The site on this archaeal hydroxyacylglutathione hydrolase posed a problem of mixed chemistry. It was built largely from loops, in which aromatic and aliphatic side chains lay among histidines, aspartates and arginine, so a binder had to cover nonpolar surface without leaving polar groups stranded.

Target sequence: MTIHKLAENLWQIDFSLFGSCVYLFKYKKKNILVDTGAKWNFLELKKSLEELKTPAEKIDLVILTHGHFDHVGNISLFKNAKIYGSDKDFSRKENILDIKELNLPGVVLIETPGHSKGGVCLWFPKEKILFSGDTLFHRGIIGRTDIPGSNPSDMRKSLEKLTKLDFKILCPCHI

Starting design, a helical minibinder of 69 residues: DEERERRRFRRAYKGFRLFLYRRSLLGLGSIPLGRNYRRAYREYKRAERVVRRYFKKHGFDFEEFRNSI

A model of the two together, with the target as the first chain:
Amino acid sequence: MTIHKLAENLWQIDFSLFGSCVYLFKYKKKNILVDTGAKWNFLELKKSLEELKTPAEKIDLVILTHGHFDHVGNISLFKNAKIYGSDKDFSRKENILDIKELNLPGVVLIETPGHSKGGVCLWFPKEKILFSGDTLFHRGIIGRTDIPGSNPSDMRKSLEKLTKLDFKILCPCHI
Amino acid sequence: DEERERRRFRRAYKGFRLFLYRRSLLGLGSIPLGRNYRRAYREYKRAERVVRRYFKKHGFDFEEFRNSI
Repeated sequence: MTIHKLAENLWQIDFSLFGSCVYLFKYKKKNILVDTGAKWNFLELKKSLEELKTPAEKIDLVILTHGHFDHVGNISLFKNAKIYGSDKDFSRKENILDIKELNLPGVVLIETPGHSKGGVCLWFPKEKILFSGDTLFHRGIIGRTDIPGSNPSDMRKSLEKLTKLDFKILCPCHI
Repeated sequence: DEERERRRFRRAYKGFRLFLYRRSLLGLGSIPLGRNYRRAYREYKRAERVVRRYFKKHGFDFEEFRNSI
């Protein structure tokens, strides 16, 4: 695995095998994890968090950008965290709170369906950080819309929402 | 042997994923025809076979994976 420090309180965890990137963001005295990777990324995720002196037990919030298996594979590792995701991708039976109920000062939730029905982005306007999940990647690459549950028209509208954002740091889940 | 298998999987996965992203970006159903594309498609199919075998060996659903990334 490789850990990239993107800002003073922001790290990208990039796994050596298949899986999405995971982000650790220390914000307003909370340890926030964005996505959890695939199931087989478990050991590298755990080791990365320990190396960052933020073991899984210290994660306060887990925010899931969407419901695909390579983003939700290690939710059970975070026993002390509140876990949020869109009700269009997750059910209440999964013990996942609705992302619209997230009470985190300074974040702007942007619903970005297209790659999945419940895709979301997290915009931090003061920090100029955008967590874009599988909607927008670096260099103008976008998430796939040729899979079940995806919609190219929705993606186009969602991407239009993102063009208005003055982000300095983009945090996509695949690089 | 397991480490070698993981390295082979990692290479195959990268090529497989990049081809899918390129195809999706160019729109559905419109696949460029040509010598370079045919070669890339063959490489993608080889990569897909390696990824499928790895997923099967480790008990993961390849179709769920392909429909997620």

All structures and changes in binding described here were computed, and none was measured in the laboratory. Each mutant was made from, and compared with, the best design up to that point, termed the reference. Substituted positions always belong to the binder.

## Position 54

The first mutant carried isoleucine in place of Tyr54, in helix 2. The starting design could not be placed reliably on the target, so the tyrosine's contacts were unknown. The variant was predicted to bind worse and was dropped. Its own placement was also uncertain, leaving no contacts to explain the loss.

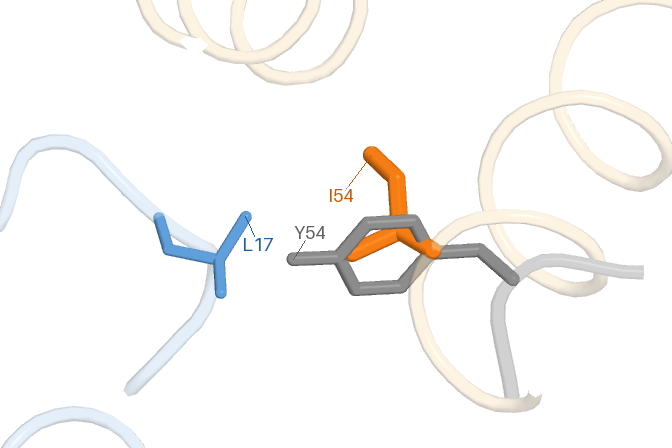
Isoleucine (orange) in place of Tyr54 (gray), with target Leu17 in blue. Throughout, dashed lines are the polar contacts of just the one model drawn; the text goes by what most predictions agree on, which may be fewer bonds.

## Position 66

Tyrosine was put in place of Arg66, a helix 3 residue whose partners were likewise undefined. Following this substitution, the modelled complex was more stable, and the mutant became the reference. Tyr66 lay against target Arg144 and hydrogen-bonded to it through both backbone and side chain. A neutral ring probably suited the flat, cationic guanidinium group better than a second positive charge did.

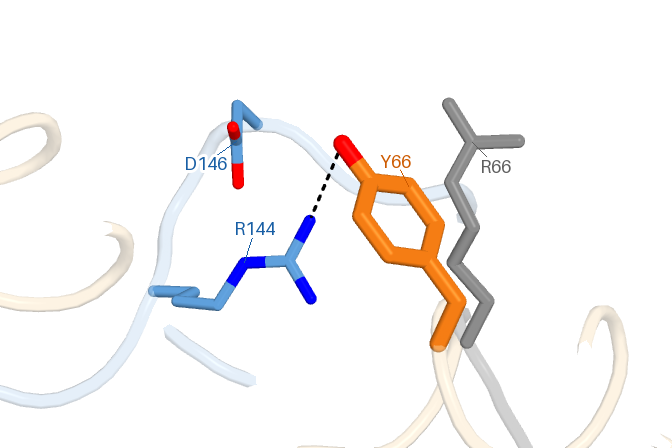
Tyrosine in place of Arg66, with target Arg144 and Asp146.

## Position 10

In helix 1, lysine took the place of Arg10, which hydrogen-bonded to the backbone of target Ser16 and Leu17. Introducing it was expected to leave binding intact, and the reference stood. Lysine kept only the bond to Ser16, suggesting that the other contributed little.

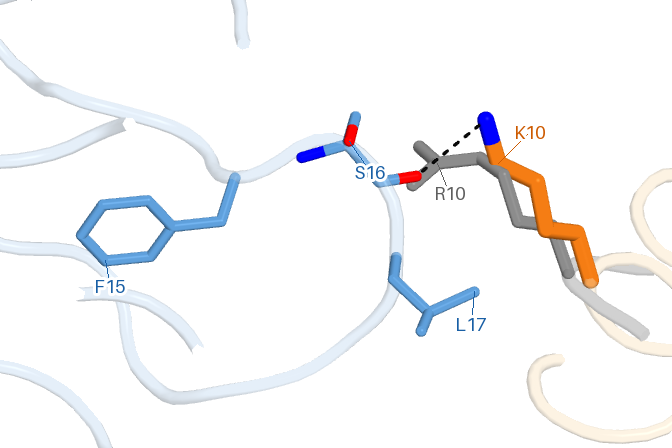
Lysine in place of Arg10, with target Phe15, Ser16 and Leu17.

## Position 66 revisited

Isoleucine in place of Tyr66 removed the ring and hydroxyl that met target Arg144. This variant was predicted to bind worse, so tyrosine stayed. Only the backbone hydrogen bond survived, while binder Ser24 shifted from target Ile142 to Arg144. Nonpolar character alone was apparently insufficient, perhaps because a branched side chain offered the arginine no flat face.

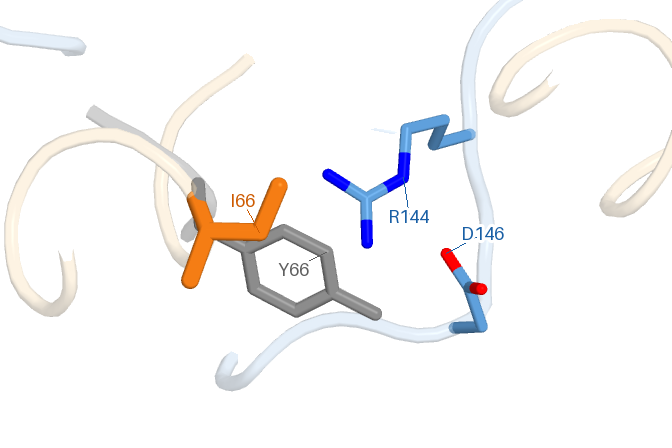
Isoleucine in place of Tyr66, with target Arg144 and Asp146.

## Position 69

At the C-terminus, tyrosine stood in place of Ile69, which only grazed target Asp70, His115, Arg144 and His174. The computed complex was about equally stable, and isoleucine was retained. The new ring rested against target Phe69, Asp70 and His174, and its backbone bonded to Arg144. However, binder Phe65 left target Phe18, and binder Tyr66 lost its side-chain hydrogen bond, so gains and losses may have cancelled.

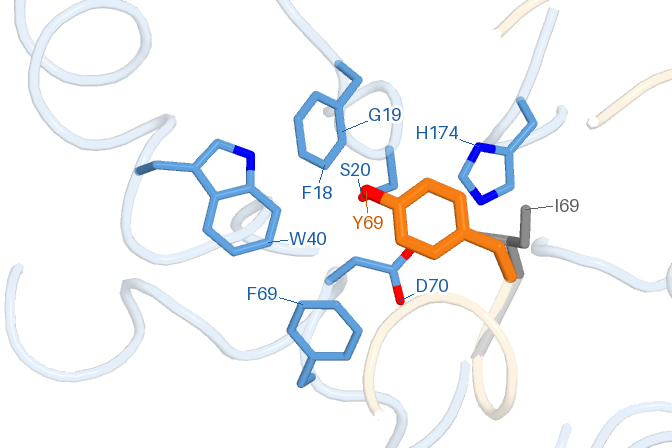
Tyrosine in place of Ile69, with target residues including Phe69, Asp70 and His174.

## Position 29

Leucine was introduced in place of Gly29, a helix 1 residue with no persistent target contact. This was predicted to raise binding, and Leu29 was carried forward. The leucine made no lasting contact either, but binder Leu28 now met target Met155, and binder Ser24 moved from target Ile142 to Arg144 and hydrogen-bonded to Thr145. The benefit was probably indirect, since leucine favors a helix more than flexible glycine does.

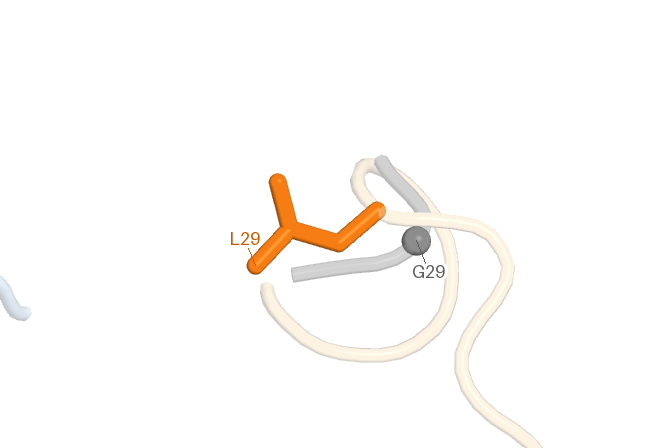
Leucine in place of Gly29, with no target residue near enough to be drawn.

## Positions 64 and 65

This helix 3 mutant combined glutamine in place of Glu64 with leucine in place of Phe65. Both original residues touched target Phe69, and Phe65 also met target Phe18. The variant bound better in the prediction and became the reference. Gln64 stayed against Phe69, Leu65 touched only Phe18, and binder Arg23 gained a salt bridge to target Asp146. Reduced bulk or the loss of a negative charge might have helped, but the two effects were not separated.

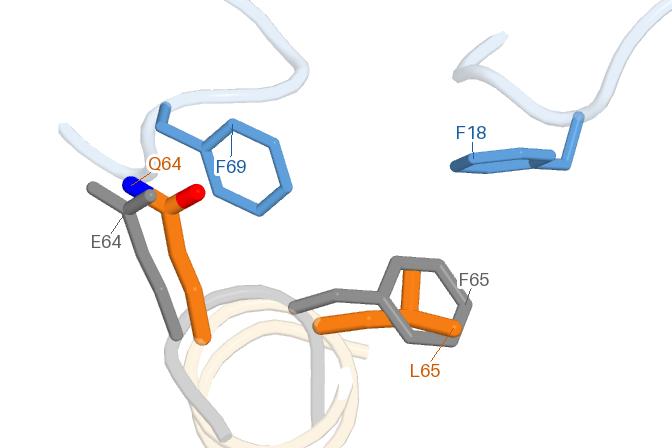
Glutamine in place of Glu64 and leucine in place of Phe65, with target Phe18 and Phe69.

## Position 28

Isoleucine was tested in place of Leu28, in helix 1. The leucine nestled among target Ile142, Pro152, Met155 and Arg156, with a backbone hydrogen bond to the arginine. After the substitution, the modelled complex was about as stable, and the reference was unchanged. Ile28 kept all of this except the packing against Arg156, although binder Ser24 lost contacts with target Arg144 and Thr145. The patch seemed to accept either aliphatic shape.

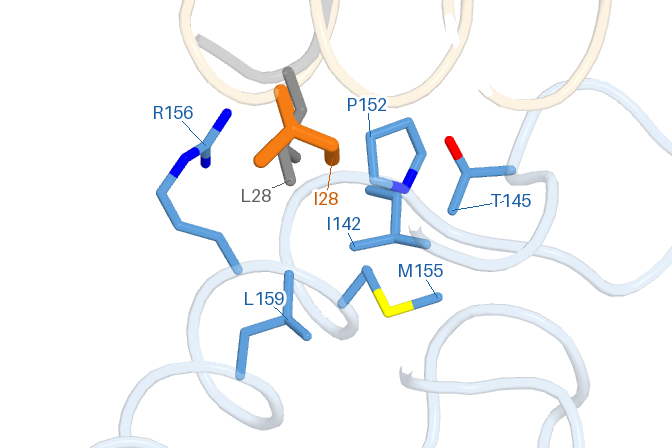
Isoleucine in place of Leu28, with target residues including Ile142, Pro152, Met155 and Arg156.

## Position 28 revisited

Aspartate in place of Leu28 altered the side chain that covered this same patch. Introducing it was expected to lower binding, and it was not kept. Asp28 held no consistent contact, binder Tyr66 lost its side-chain hydrogen bond, and binder Arg23 approached the like charge of target Arg144. A short, strongly hydrated carboxylate was presumably ill suited to this largely nonpolar surface, despite the nearby Arg156.

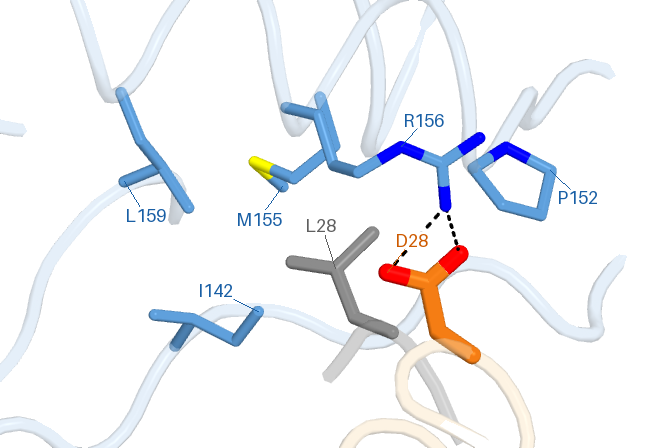
Aspartate in place of Leu28, with target Ile142, Pro152, Met155, Arg156 and Leu159.

## Position 6

Early in helix 1, isoleucine took the place of Arg6, which brushed target Ser16 and Leu17. The variant was predicted to bind about as well and was not adopted. Ile6 had no regular partner, and the salt bridge from binder Arg23 to target Asp146 disappeared. Neither that bridge nor Arg6 appeared essential.

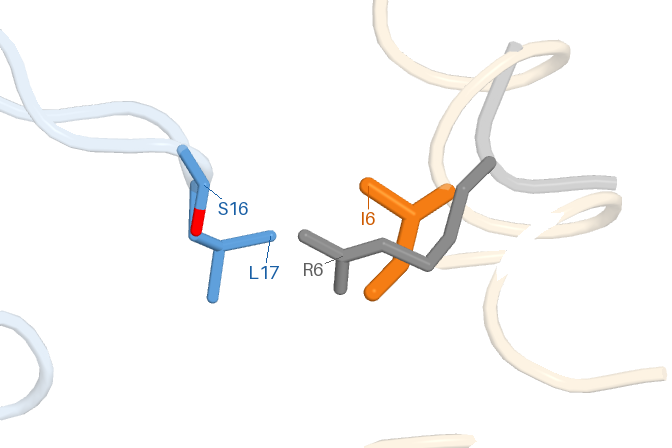
Isoleucine in place of Arg6, with target Ser16 and Leu17.

## Position 65

Tryptophan was put in place of Leu65, which rested on target Phe18. The resulting complex was computed to be less stable, so leucine remained. Trp65 reached both target Phe18 and Phe69, as phenylalanine had, while binder Ser24 lost a hydrogen bond to target Thr145. The bulky indole may have disturbed the seating of the binder despite touching more of the target.

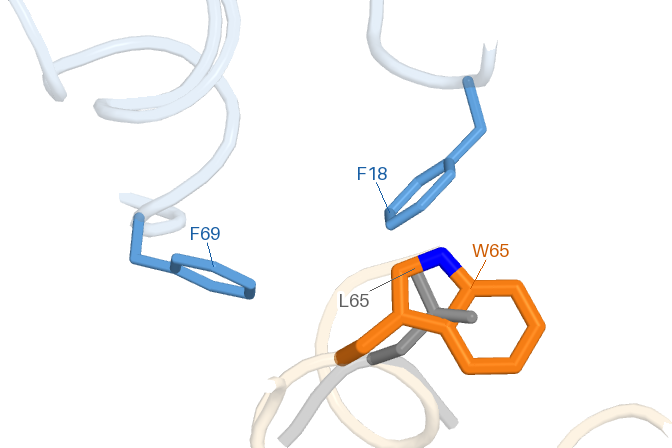
Tryptophan in place of Leu65, with target Phe18 and Phe69.

## Positions 24 and 64

Asparagine in place of Ser24 was paired with glutamate in place of Gln64. The serine, in helix 1, touched target Arg144 and hydrogen-bonded to Thr145, while the glutamine met target Phe69. Together they were predicted to leave binding intact, and neither was kept. Asn24 preserved the serine's contacts and added a bond to the backbone of target Gly143, and Glu64 still met Phe69. The extra bond may merely have replaced one to water, or the substitutions may have offset each other.

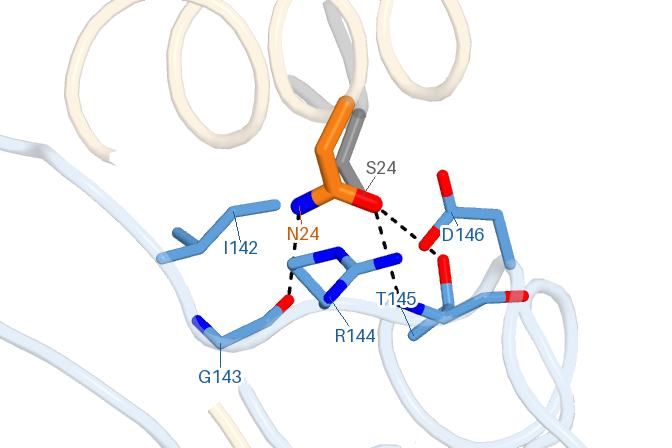
Asparagine in place of Ser24, with target Ile142 through Asp146.

## Position 6 revisited

Phenylalanine was tried in place of Arg6, at its glancing contact with target Ser16 and Leu17. This variant was expected to bind about as well, and the reference held. The ring settled against both residues, but binder Arg23 again lost its salt bridge. Added packing at this edge seemed to bring no net benefit.

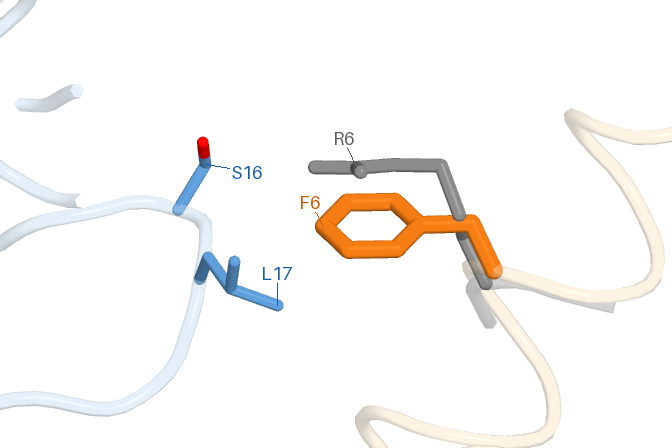
Phenylalanine in place of Arg6, with target Ser16 and Leu17.

## Position 68

In helix 3, glutamine stood in place of Ser68, which touched target His68 and Phe69 and bonded through its backbone to target His68 and His115. The modelled complex was about equally stable, and serine was retained. Gln68 kept these contacts and added a hydrogen bond to the Phe69 backbone, possibly balanced by the loss of the side-chain bond from binder Tyr66.

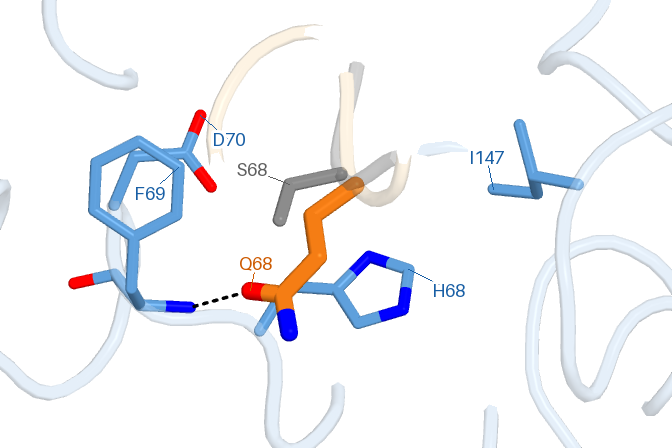
Glutamine in place of Ser68, with target His68, Phe69, Asp70 and Ile147.

## Positions 64 and 65 revisited

Aspartate in place of Gln64 and valine in place of Leu65 shortened the side chains lying on target Phe69 and Phe18, respectively. Introducing both left predicted binding much as it was, and the reference stood. Asp64 still met Phe69, Val65 only skimmed target Phe18, Trp40 and Phe69, and binder Tyr66 lost its side-chain hydrogen bond. Position 65 apparently tolerated a small side chain more readily than a very large one.

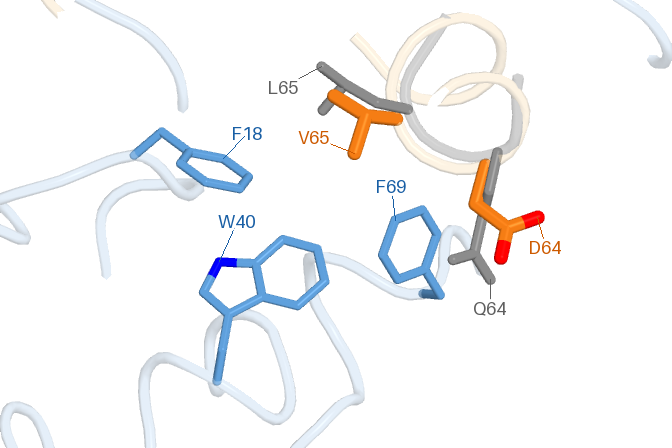
Aspartate in place of Gln64 and valine in place of Leu65, with target Phe18, Trp40 and Phe69.

## Positions 60 and 64

Leucine in place of Phe60, a loop residue against target Phe18 and Trp40, accompanied methionine in place of Gln64, beside target Phe69. The variant was computed to bind about as well and was not carried forward. Both new residues kept the existing partners, and binder Arg6 gained contact with target Leu17. Nonpolar coverage at position 60 seemed not to require a ring.

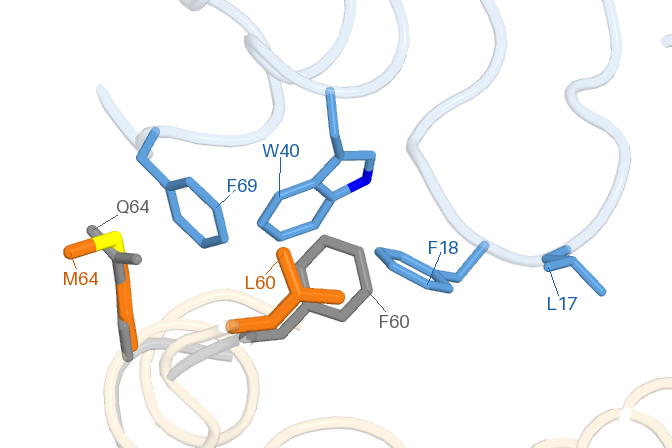
Leucine in place of Phe60 and methionine in place of Gln64, with target Leu17, Phe18, Trp40 and Phe69.

## Position 10 revisited

Glutamine took the place of Arg10, which in this reference hydrogen-bonded only to the backbone of target Ser16. Following the substitution, predicted stability was about the same, and arginine stayed. Glutamine made the same bond, suggesting that a neutral donor could serve as well as a charged one.

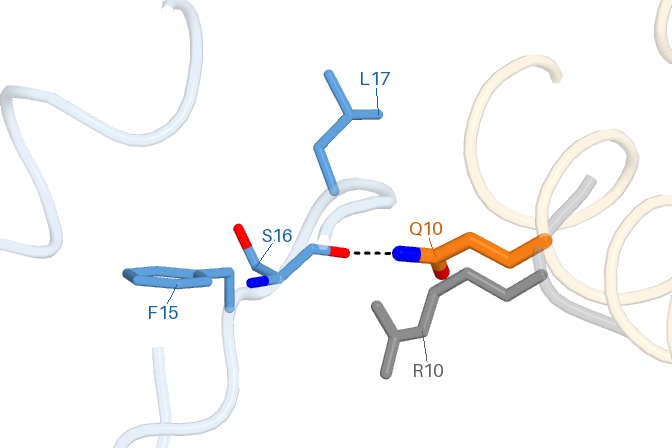
Glutamine in place of Arg10, with target Phe15, Ser16 and Leu17.

## Positions 6 and 27

This helix 1 mutant carried leucine in place of Arg6 and arginine in place of Gly27. Arg6 lightly touched target Ser16 and Leu17, and Gly27 had no settled contact. Introducing the pair was predicted to raise binding, and both were kept. Leu6 remained peripheral, whereas Arg27 formed a salt bridge with target Asp146. Binder Tyr21 gained contact with target His174, and binder Ser24 exchanged target Arg144 and Thr145 for Ile142. The new charge pair was a plausible cause, although neither substitution was tested alone.

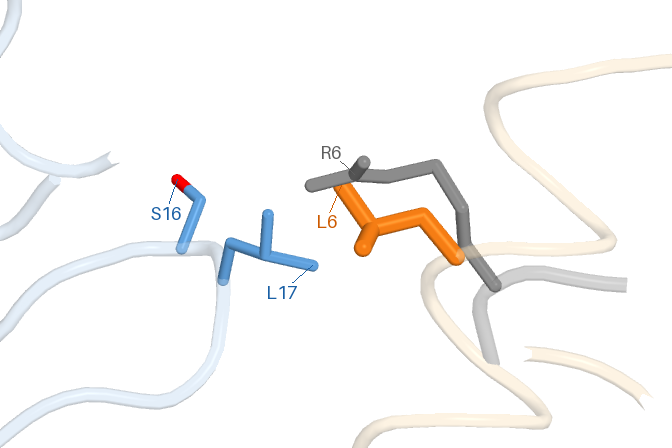
Leucine in place of Arg6, with target Ser16 and Leu17.

## What the predictions favored

This mutant was the best design overall, with far better predicted binding than the start. It carried Leu6, Arg27, Leu29, Gln64, Leu65 and Tyr66.

Final sequence: DEERELRRFRRAYKGFRLFLYRRSLLRLLSIPLGRNYRRAYREYKRAERVVRRYFKKHGFDFEQLYNSI

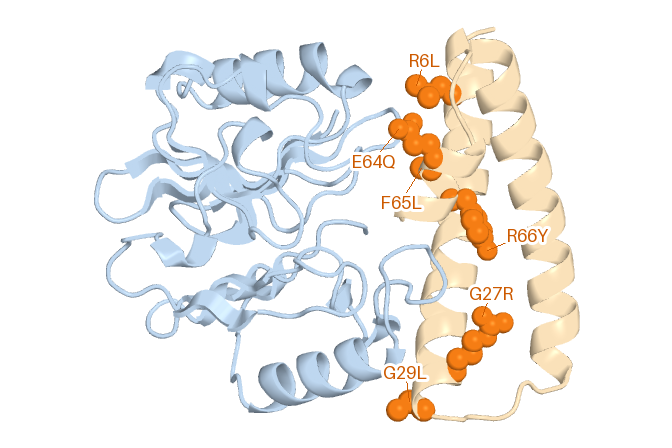
The final complex, with the target pale blue, the binder pale orange and side chains that differ from the start as orange spheres.

The predictions favored nonpolar coverage of two regions. Target Leu17, Phe18 and Trp40 were covered by binder Phe9, Tyr13, Tyr54, Phe55, Phe60 and Leu65, and the surface around target Ile141 and Ile142 by binder Tyr21, Leu25 and Leu28. Binder Ser68 also engaged target His68 and His115 through its backbone.

Against target Arg144, the preferred residue was tyrosine at position 66, probably for its ring, since its side-chain hydrogen bond was repeatedly lost without a net penalty. The predictions also favored leucine or isoleucine at 28, a helix-forming residue at 29 and a modest aliphatic side chain at 65, and the best design set Arg23 and Arg27 against target Asp146. Positions 6, 10 and 64 accepted varied side chains. The choices to avoid, on these predictions, were aspartate at 28, tryptophan at 65 and isoleucine in place of Tyr54 or Tyr66.